Researcher: The target is an RNase H family protein from an unclassified Mycobacterium.

Target sequence: MAPEPPGDVPAMLNGEMSSGVTPTAAPLFVATDGSVRKRIIAGSAWLASSGEYGLDAVRHSTKMHGSAVVLVAEVRAIGAAVRKLCGRDMTIYSDNAAAVELVNRWMDGHDVLPKRYPAYRESGKTPGLVRIRHTIYEHRDQITVHWVKGHSGEPLNEGAHRLARLASRFKLRDGTLNRDEYRCRAEDLADTYSREFNRRRTGDAQLTGGQAPHTTLGIGS

Starting minibinder: MSAETREKGERWWAVFKRQYPDVEVTDGEFERALAIMHEHRDKSHQDQKAILFAAMRAIVAAR

In silico complex, binder last:
Amino acid sequence: MAPEPPGDVPAMLNGEMSSGVTPTAAPLFVATDGSVRKRIIAGSAWLASSGEYGLDAVRHSTKMHGSAVVLVAEVRAIGAAVRKLCGRDMTIYSDNAAAVELVNRWMDGHDVLPKRYPAYRESGKTPGLVRIRHTIYEHRDQITVHWVKGHSGEPLNEGAHRLARLASRFKLRDGTLNRDEYRCRAEDLADTYSREFNRRRTGDAQLTGGQAPHTTLGIGS
Amino acid sequence: MSAETREKGERWWAVFKRQYPDVEVTDGEFERALAIMHEHRDKSHQDQKAILFAAMRAIVAAR
Repeated sequence: MAPEPPGDVPAMLNGEMSSGVTPTAAPLFVATDGSVRKRIIAGSAWLASSGEYGLDAVRHSTKMHGSAVVLVAEVRAIGAAVRKLCGRDMTIYSDNAAAVELVNRWMDGHDVLPKRYPAYRESGKTPGLVRIRHTIYEHRDQITVHWVKGHSGEPLNEGAHRLARLASRFKLRDGTLNRDEYRCRAEDLADTYSREFNRRRTGDAQLTGGQAPHTTLGIGS
Repeated sequence: MSAETREKGERWWAVFKRQYPDVEVTDGEFERALAIMHEHRDKSHQDQKAILFAAMRAIVAAR
């Protein structure tokens, strides 16, 4: 008989899962990514240099254009990071140039939305991207958002990518991934890739202490 | 210089102190960096922040 898990298990919120977050003033590096399966199942994830993470997936209407699904997934990833880590200084990386452009325009105070995206819903509920726009503008002084080339080998971005793929896989509901496996894999991915990111940063900071080969210049050259 | 530019710059100076805790910037040096940022007030929010940070670092390095 396996012992009961500890009482503080991350909550599953309609497909959303995230680590606990710790208030701190220390700046964070955050990678974000989206992953789409079957054209309409979109995973969104973020991974911070602290090892904090979040992921979720949604199923879109079959009427949504594929490029719009990808853009929304990327923007939802950025928005989730800002929402969960609000109050923290963050440098956020995304490989989706359109998402980075949109978010930067929001930080400038522009109210633009993707083509055909609704500014309101008949239900009275605020549309998701409208909420994200507000959150990003509210925290604009503490965030910086940069485009990064996809598939560049950067550990934080790879971790975010794998988390987004995990989320979209879980949303398939094909029985190949139960809730315990989902949680364990997410935790393992976040731990593995955030530690590798920090290992490389520490190693890079020490590269100037290692001698590059150099020509010995004689006295009197 | 507008009150809005100064207030924004002061908020960003607080962010700078968290990101570069080893870089001590005097009030006078900040004022010089703020003037540089103001010359670029037509740039994006993110670019103005980057300009202010780069200016503070450059001014301190040039002591």

Modeller: Every structure and binding outcome here is predicted, and nothing is measured.

Researcher: Rate the binder changes H45I and K49H together: positive, negative or null for affinity?

Modeller: Strongly negative, by prediction. In the starting design, both residues sit on helix 3. H45 rests against target M107, D108 and R140 and hydrogen-bonds to the last two and D141, while K49 bonds to the target backbone at D141. The variant has no reliable pose. Isoleucine's side chain cannot hydrogen-bond and histidine is shorter than lysine, so either could be responsible.

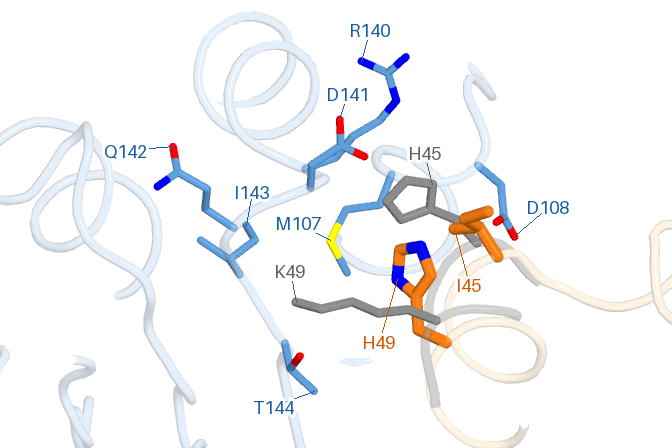
H45I and K49H overlaid on the earlier pose near target D108, R140 and D141, with old side chains gray, new ones orange and target residues blue. Here and below, any dashes link polar atoms that lie close in one sampled model; a bond that most other predictions lack is treated as absent in the text.

Researcher: Does K49Y alone bind more poorly, as my colleague thinks?

Modeller: Yes, far more poorly in the prediction, with no convincing placement. A rigid ring probably cannot replace the flexible lysine that reaches target D141's backbone.

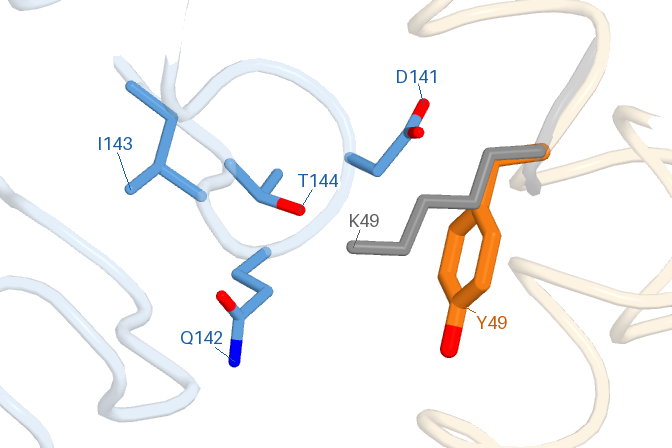
K49Y overlaid on the earlier pose near target D141 to T144.

Researcher: Would you keep V15T or drop it?

Modeller: Drop it; predicted binding suffers badly. V15, on helix 1, only grazes target D89 and D141, yet the similarly sized threonine leaves the pose uncertain. Those light contacts don't explain the loss.

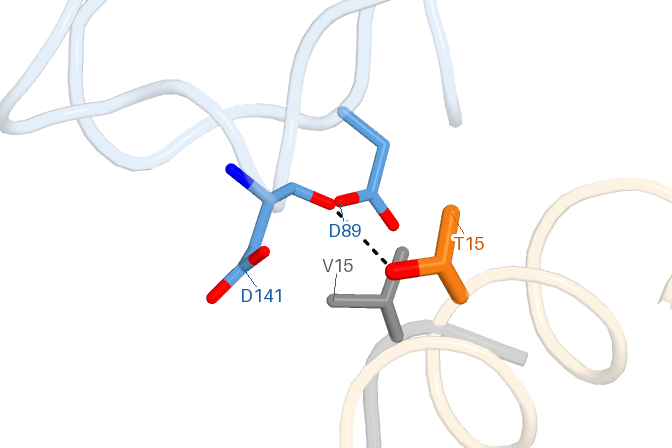
V15T with target D89 and D141.

Researcher: Would R18F with Q46D bind better or worse?

Modeller: Much worse, as modelled, with no dependable pose. R18, on helix 1, forms a salt bridge with target D89, which phenylalanine cannot. Q46, on helix 3, hydrogen-bonds to target N104 and the V145 backbone; aspartate is shorter and lacks the amide donor. Either loss could matter.

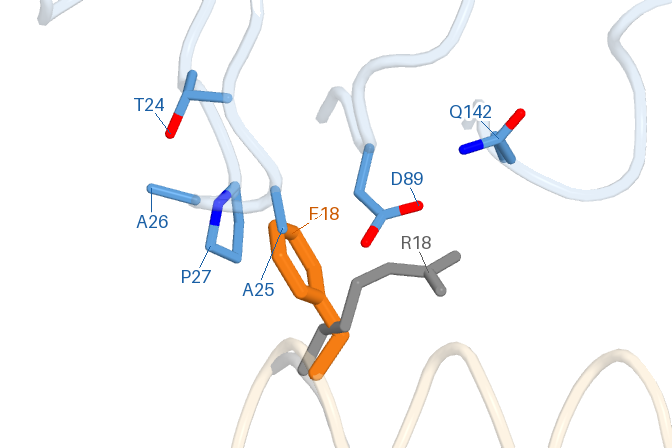
R18F overlaid on the earlier pose near target P27, D89 and Q142.

Researcher: Do W13R and V15S leave the target bound more firmly?

Modeller: Yes, more firmly by prediction, so this becomes the working design. Position 13, on helix 1, has no consistent target contact before or after. S15 gains a hydrogen bond to target D89. Binder W12 shifts its bond to target D141's backbone, K49 loses its own bond there, and binder R11 moves away from the like-charged target R140. Neither change can be credited alone.

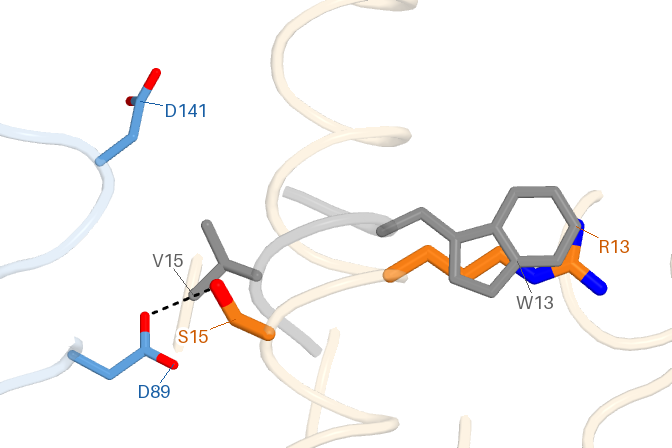
V15S and W13R with target D89 and D141.

Researcher: Characterise the effect of E4R on binding.

Modeller: Very unfavourable, in the model. E4, on helix 1, just brushes target R140. Arginine puts a positive charge beside that positive residue, so repulsion is a plausible cause. Binder Q46 also loses its bond to target N104.

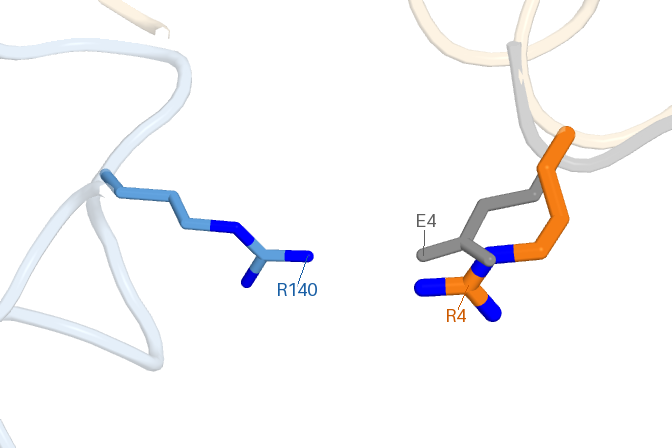
E4R with target R140.

Researcher: How do you rate W12F with D22G for affinity?

Modeller: Positive, the prediction says, and both changes join the working design. F12, on helix 1, still lies against target D141, without tryptophan's hydrogen bond. Position 22, in a loop, makes no lasting target contact either way. The pose shifts: binder R11 settles against target D141, though nearer R140 again, K49 regains its backbone bond, and H45 loses its bond to target R140's backbone. The smaller ring or a more flexible loop may allow this seating.

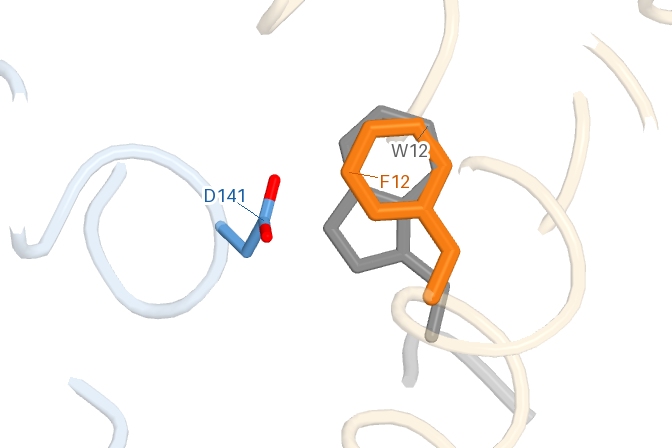
W12F with target D141.

Researcher: My colleague thinks R11Y binds more poorly than the working design. Is that true?

Modeller: Yes, predicted binding is far weaker, and no clear pose emerges. R11, on helix 1, presses against target D141 and forms a salt bridge with it. Tyrosine is uncharged, which suggests that this pairing outweighs any repulsion from target R140.

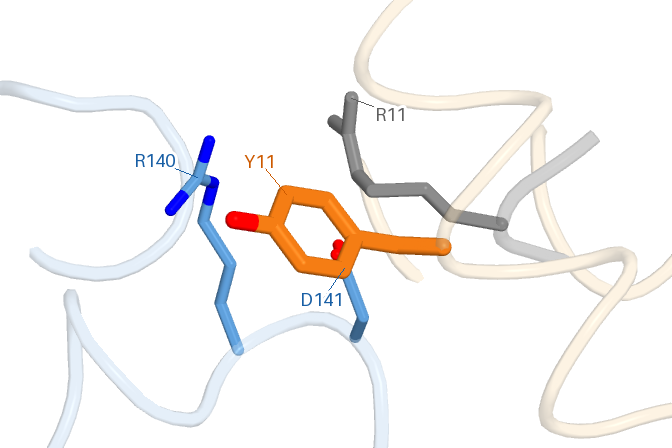
R11Y with target R140 and D141.

Researcher: Keep or drop F12A with R57I?

Modeller: Drop it; computed binding falls sharply and the placement is unreliable. Alanine removes the ring that covers target D141, while R57, on helix 3, only skims target L217. The lost packing seems likelier to matter, but the changes aren't separated.

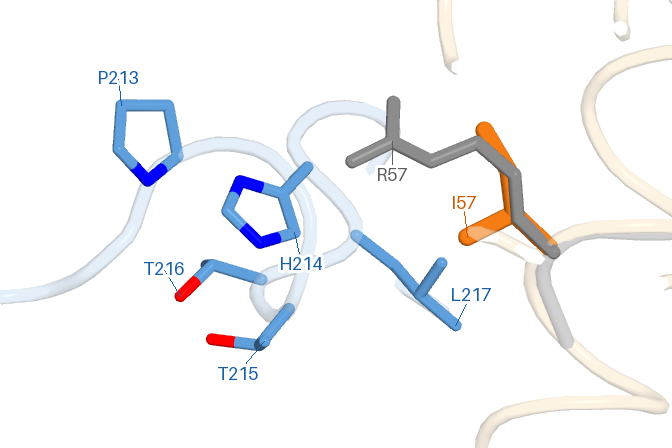
R57I overlaid on the earlier pose near target P213 to L217.

Researcher: Is H45Y with R57S better or worse?

Modeller: Far worse, by prediction, again without a settled pose. H45 bonds through its backbone to target D108, leans on R140 and hydrogen-bonds to D141. The longer tyrosine may not fit that arrangement, though losing R57's faint contact could contribute.

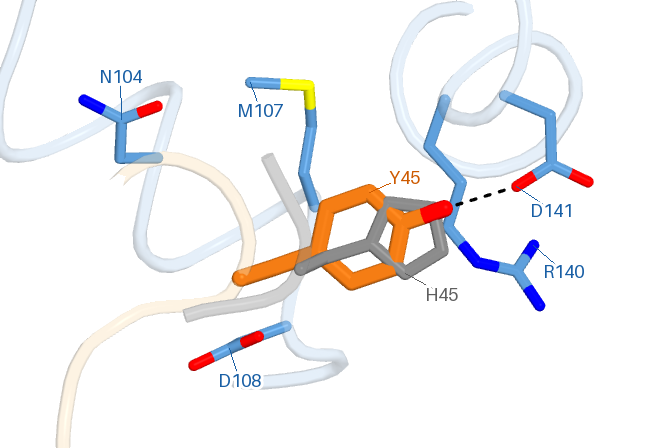
H45Y with target D108, R140 and D141.

Researcher: Does S15E hold the target more firmly?

Modeller: No, much less firmly in the model, which finds no trustworthy pose. S15 hydrogen-bonds to target D89. Glutamate brings a longer, negative side chain near both target D89 and D141, where it is probably repelled.

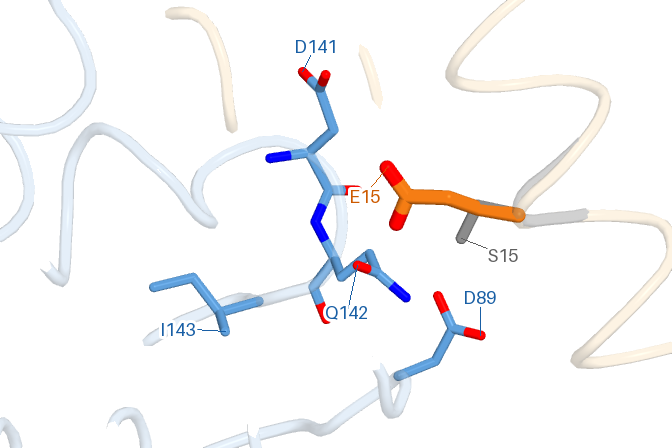
S15E overlaid on the earlier pose near target D89 and D141.

Researcher: What effect do F12H and R18T have?

Modeller: A very unfavourable one is predicted, with the pose left in doubt. Histidine makes the ring against target D141 smaller and more polar, and threonine cannot keep the salt bridge to target D89. Their shares of the loss are unknown.

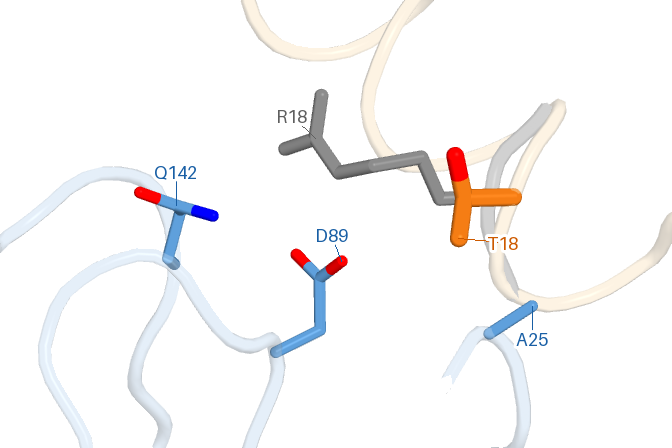
R18T overlaid on the earlier pose near target A25, D89 and Q142.

Researcher: Rate S15V for affinity.

Modeller: Positive, as computed, so valine returns to the working design. It gives up serine's bond to target D89 and only grazes D89 and D141, but binder K49 gains bonds to target T144 and the I143 backbone. Valine may seat the helices better, and serine's hydrogen bond appears dispensable.

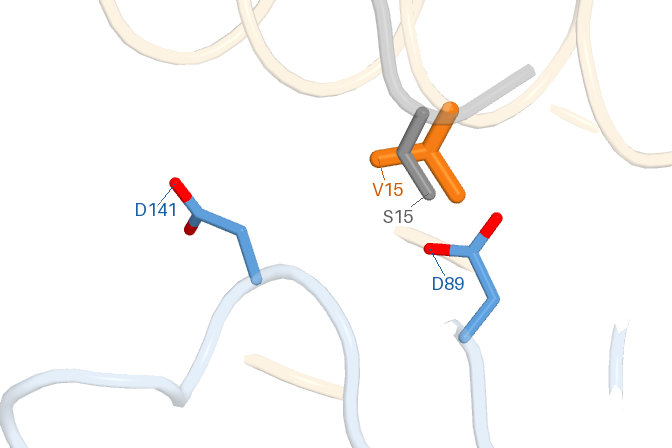
S15V with target D89 and D141.

Researcher: Is my colleague right that V15L binds more poorly?

Modeller: Yes, predicted binding is weaker. Leucine presses on target D141 and the pose shifts. Binder Q19 gains a bond to target D89, but R11 loses its packing against target D141, and Q46 against target N104. The extra bulk seems to displace more useful contacts.

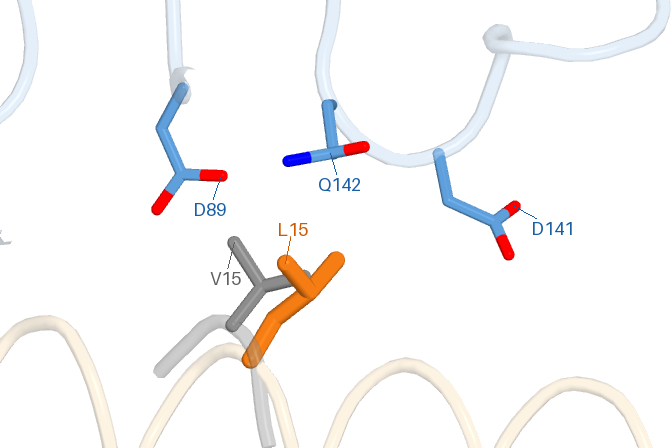
V15L with target D89, D141 and Q142.

Researcher: Would you keep F12Y with Q46T?

Modeller: Drop it; expected binding suffers severely, with no credible pose. Tyrosine adds a hydroxyl to the ring beside target D141. Q46 lies against target N104, M107 and T144 and bonds to N104 and the V145 backbone, a span probably beyond threonine. Either change could be the cause.

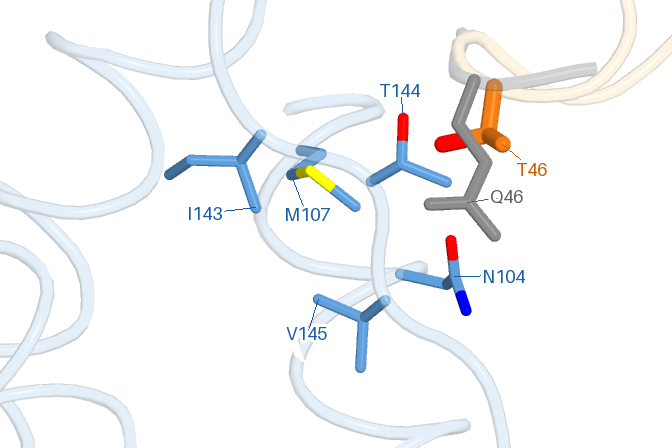
Q46T overlaid on the earlier pose near target N104, M107, T144 and V145.

Researcher: Would V15T with R57A bind better or worse?

Modeller: Far worse, the model indicates. T15 grazes target D89 and D141 just as valine does, and A57 brushes target L217, where R57 now has no regular contact. Binder Q19 gains packing on target D89, while K49 loses its bond to target I143. These small differences hardly explain the drop, though threonine also fares badly alone.

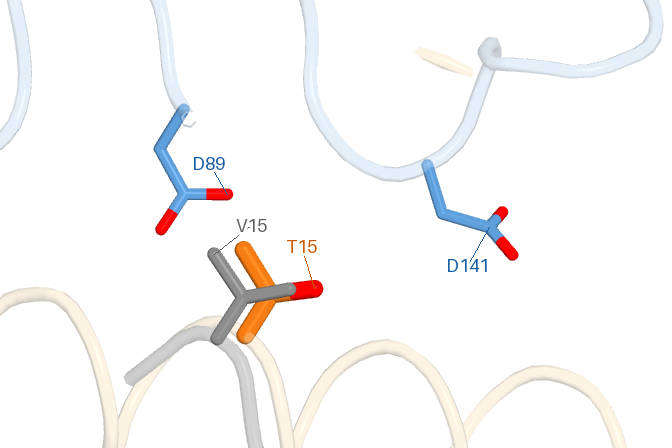
V15T with target D89 and D141.

Researcher: Do F12L and G22D leave the target bound more firmly?

Modeller: No, about as firmly by prediction, so the working design stands. Leucine still lies against target D141, and D22 stays clear of the target. Binder V15 and Q19 gain packing on target D141 and D89 respectively, and H45 regains its bond to target R140's backbone. K49 loses its bonds to target I143 and T144, which may cancel those gains.

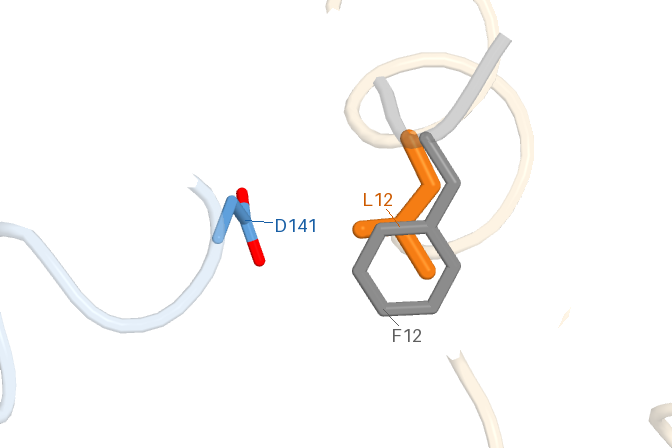
F12L with target D141.

Researcher: Which design is best overall?

Modeller: The one carrying W12F, W13R and D22G, with V15 restored. It has a confident modelled interface and is predicted to bind far better than the start.

Final sequence: MSAETREKGERFRAVFKRQYPGVEVTDGEFERALAIMHEHRDKSHQDQKAILFAAMRAIVAAR

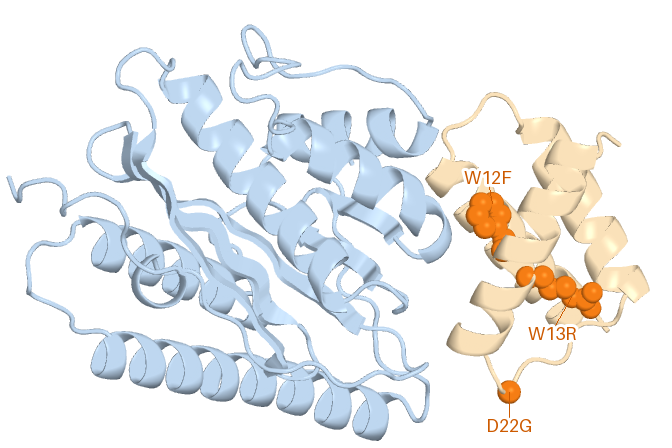
The final complex, with the target pale blue, the binder pale orange and side chains that differ from the start as orange spheres.

Researcher: What does this target want from a binder?

Modeller: The predictions favour surrounding target D141 with a positive R11, a hydrogen-bonding H45 and a hydrophobic side chain at binder position 12, either phenylalanine or, apparently, leucine. They favour a long, flexible K49 to bond along target D141 to T144, and Q46's amide to link target N104 and V145. At the edge, binder R18 pairs with target D89 and Q19 rests on target P27. The case for binder positions 12, 18, 45 and 46 rests on contacts and paired changes.

At binder position 15, valine does best and serine is tolerated, while threonine, leucine and glutamate are disfavoured. The predictions also argue against tyrosine at binder positions 11 or 49, and against a positive charge at position 4, beside target R140.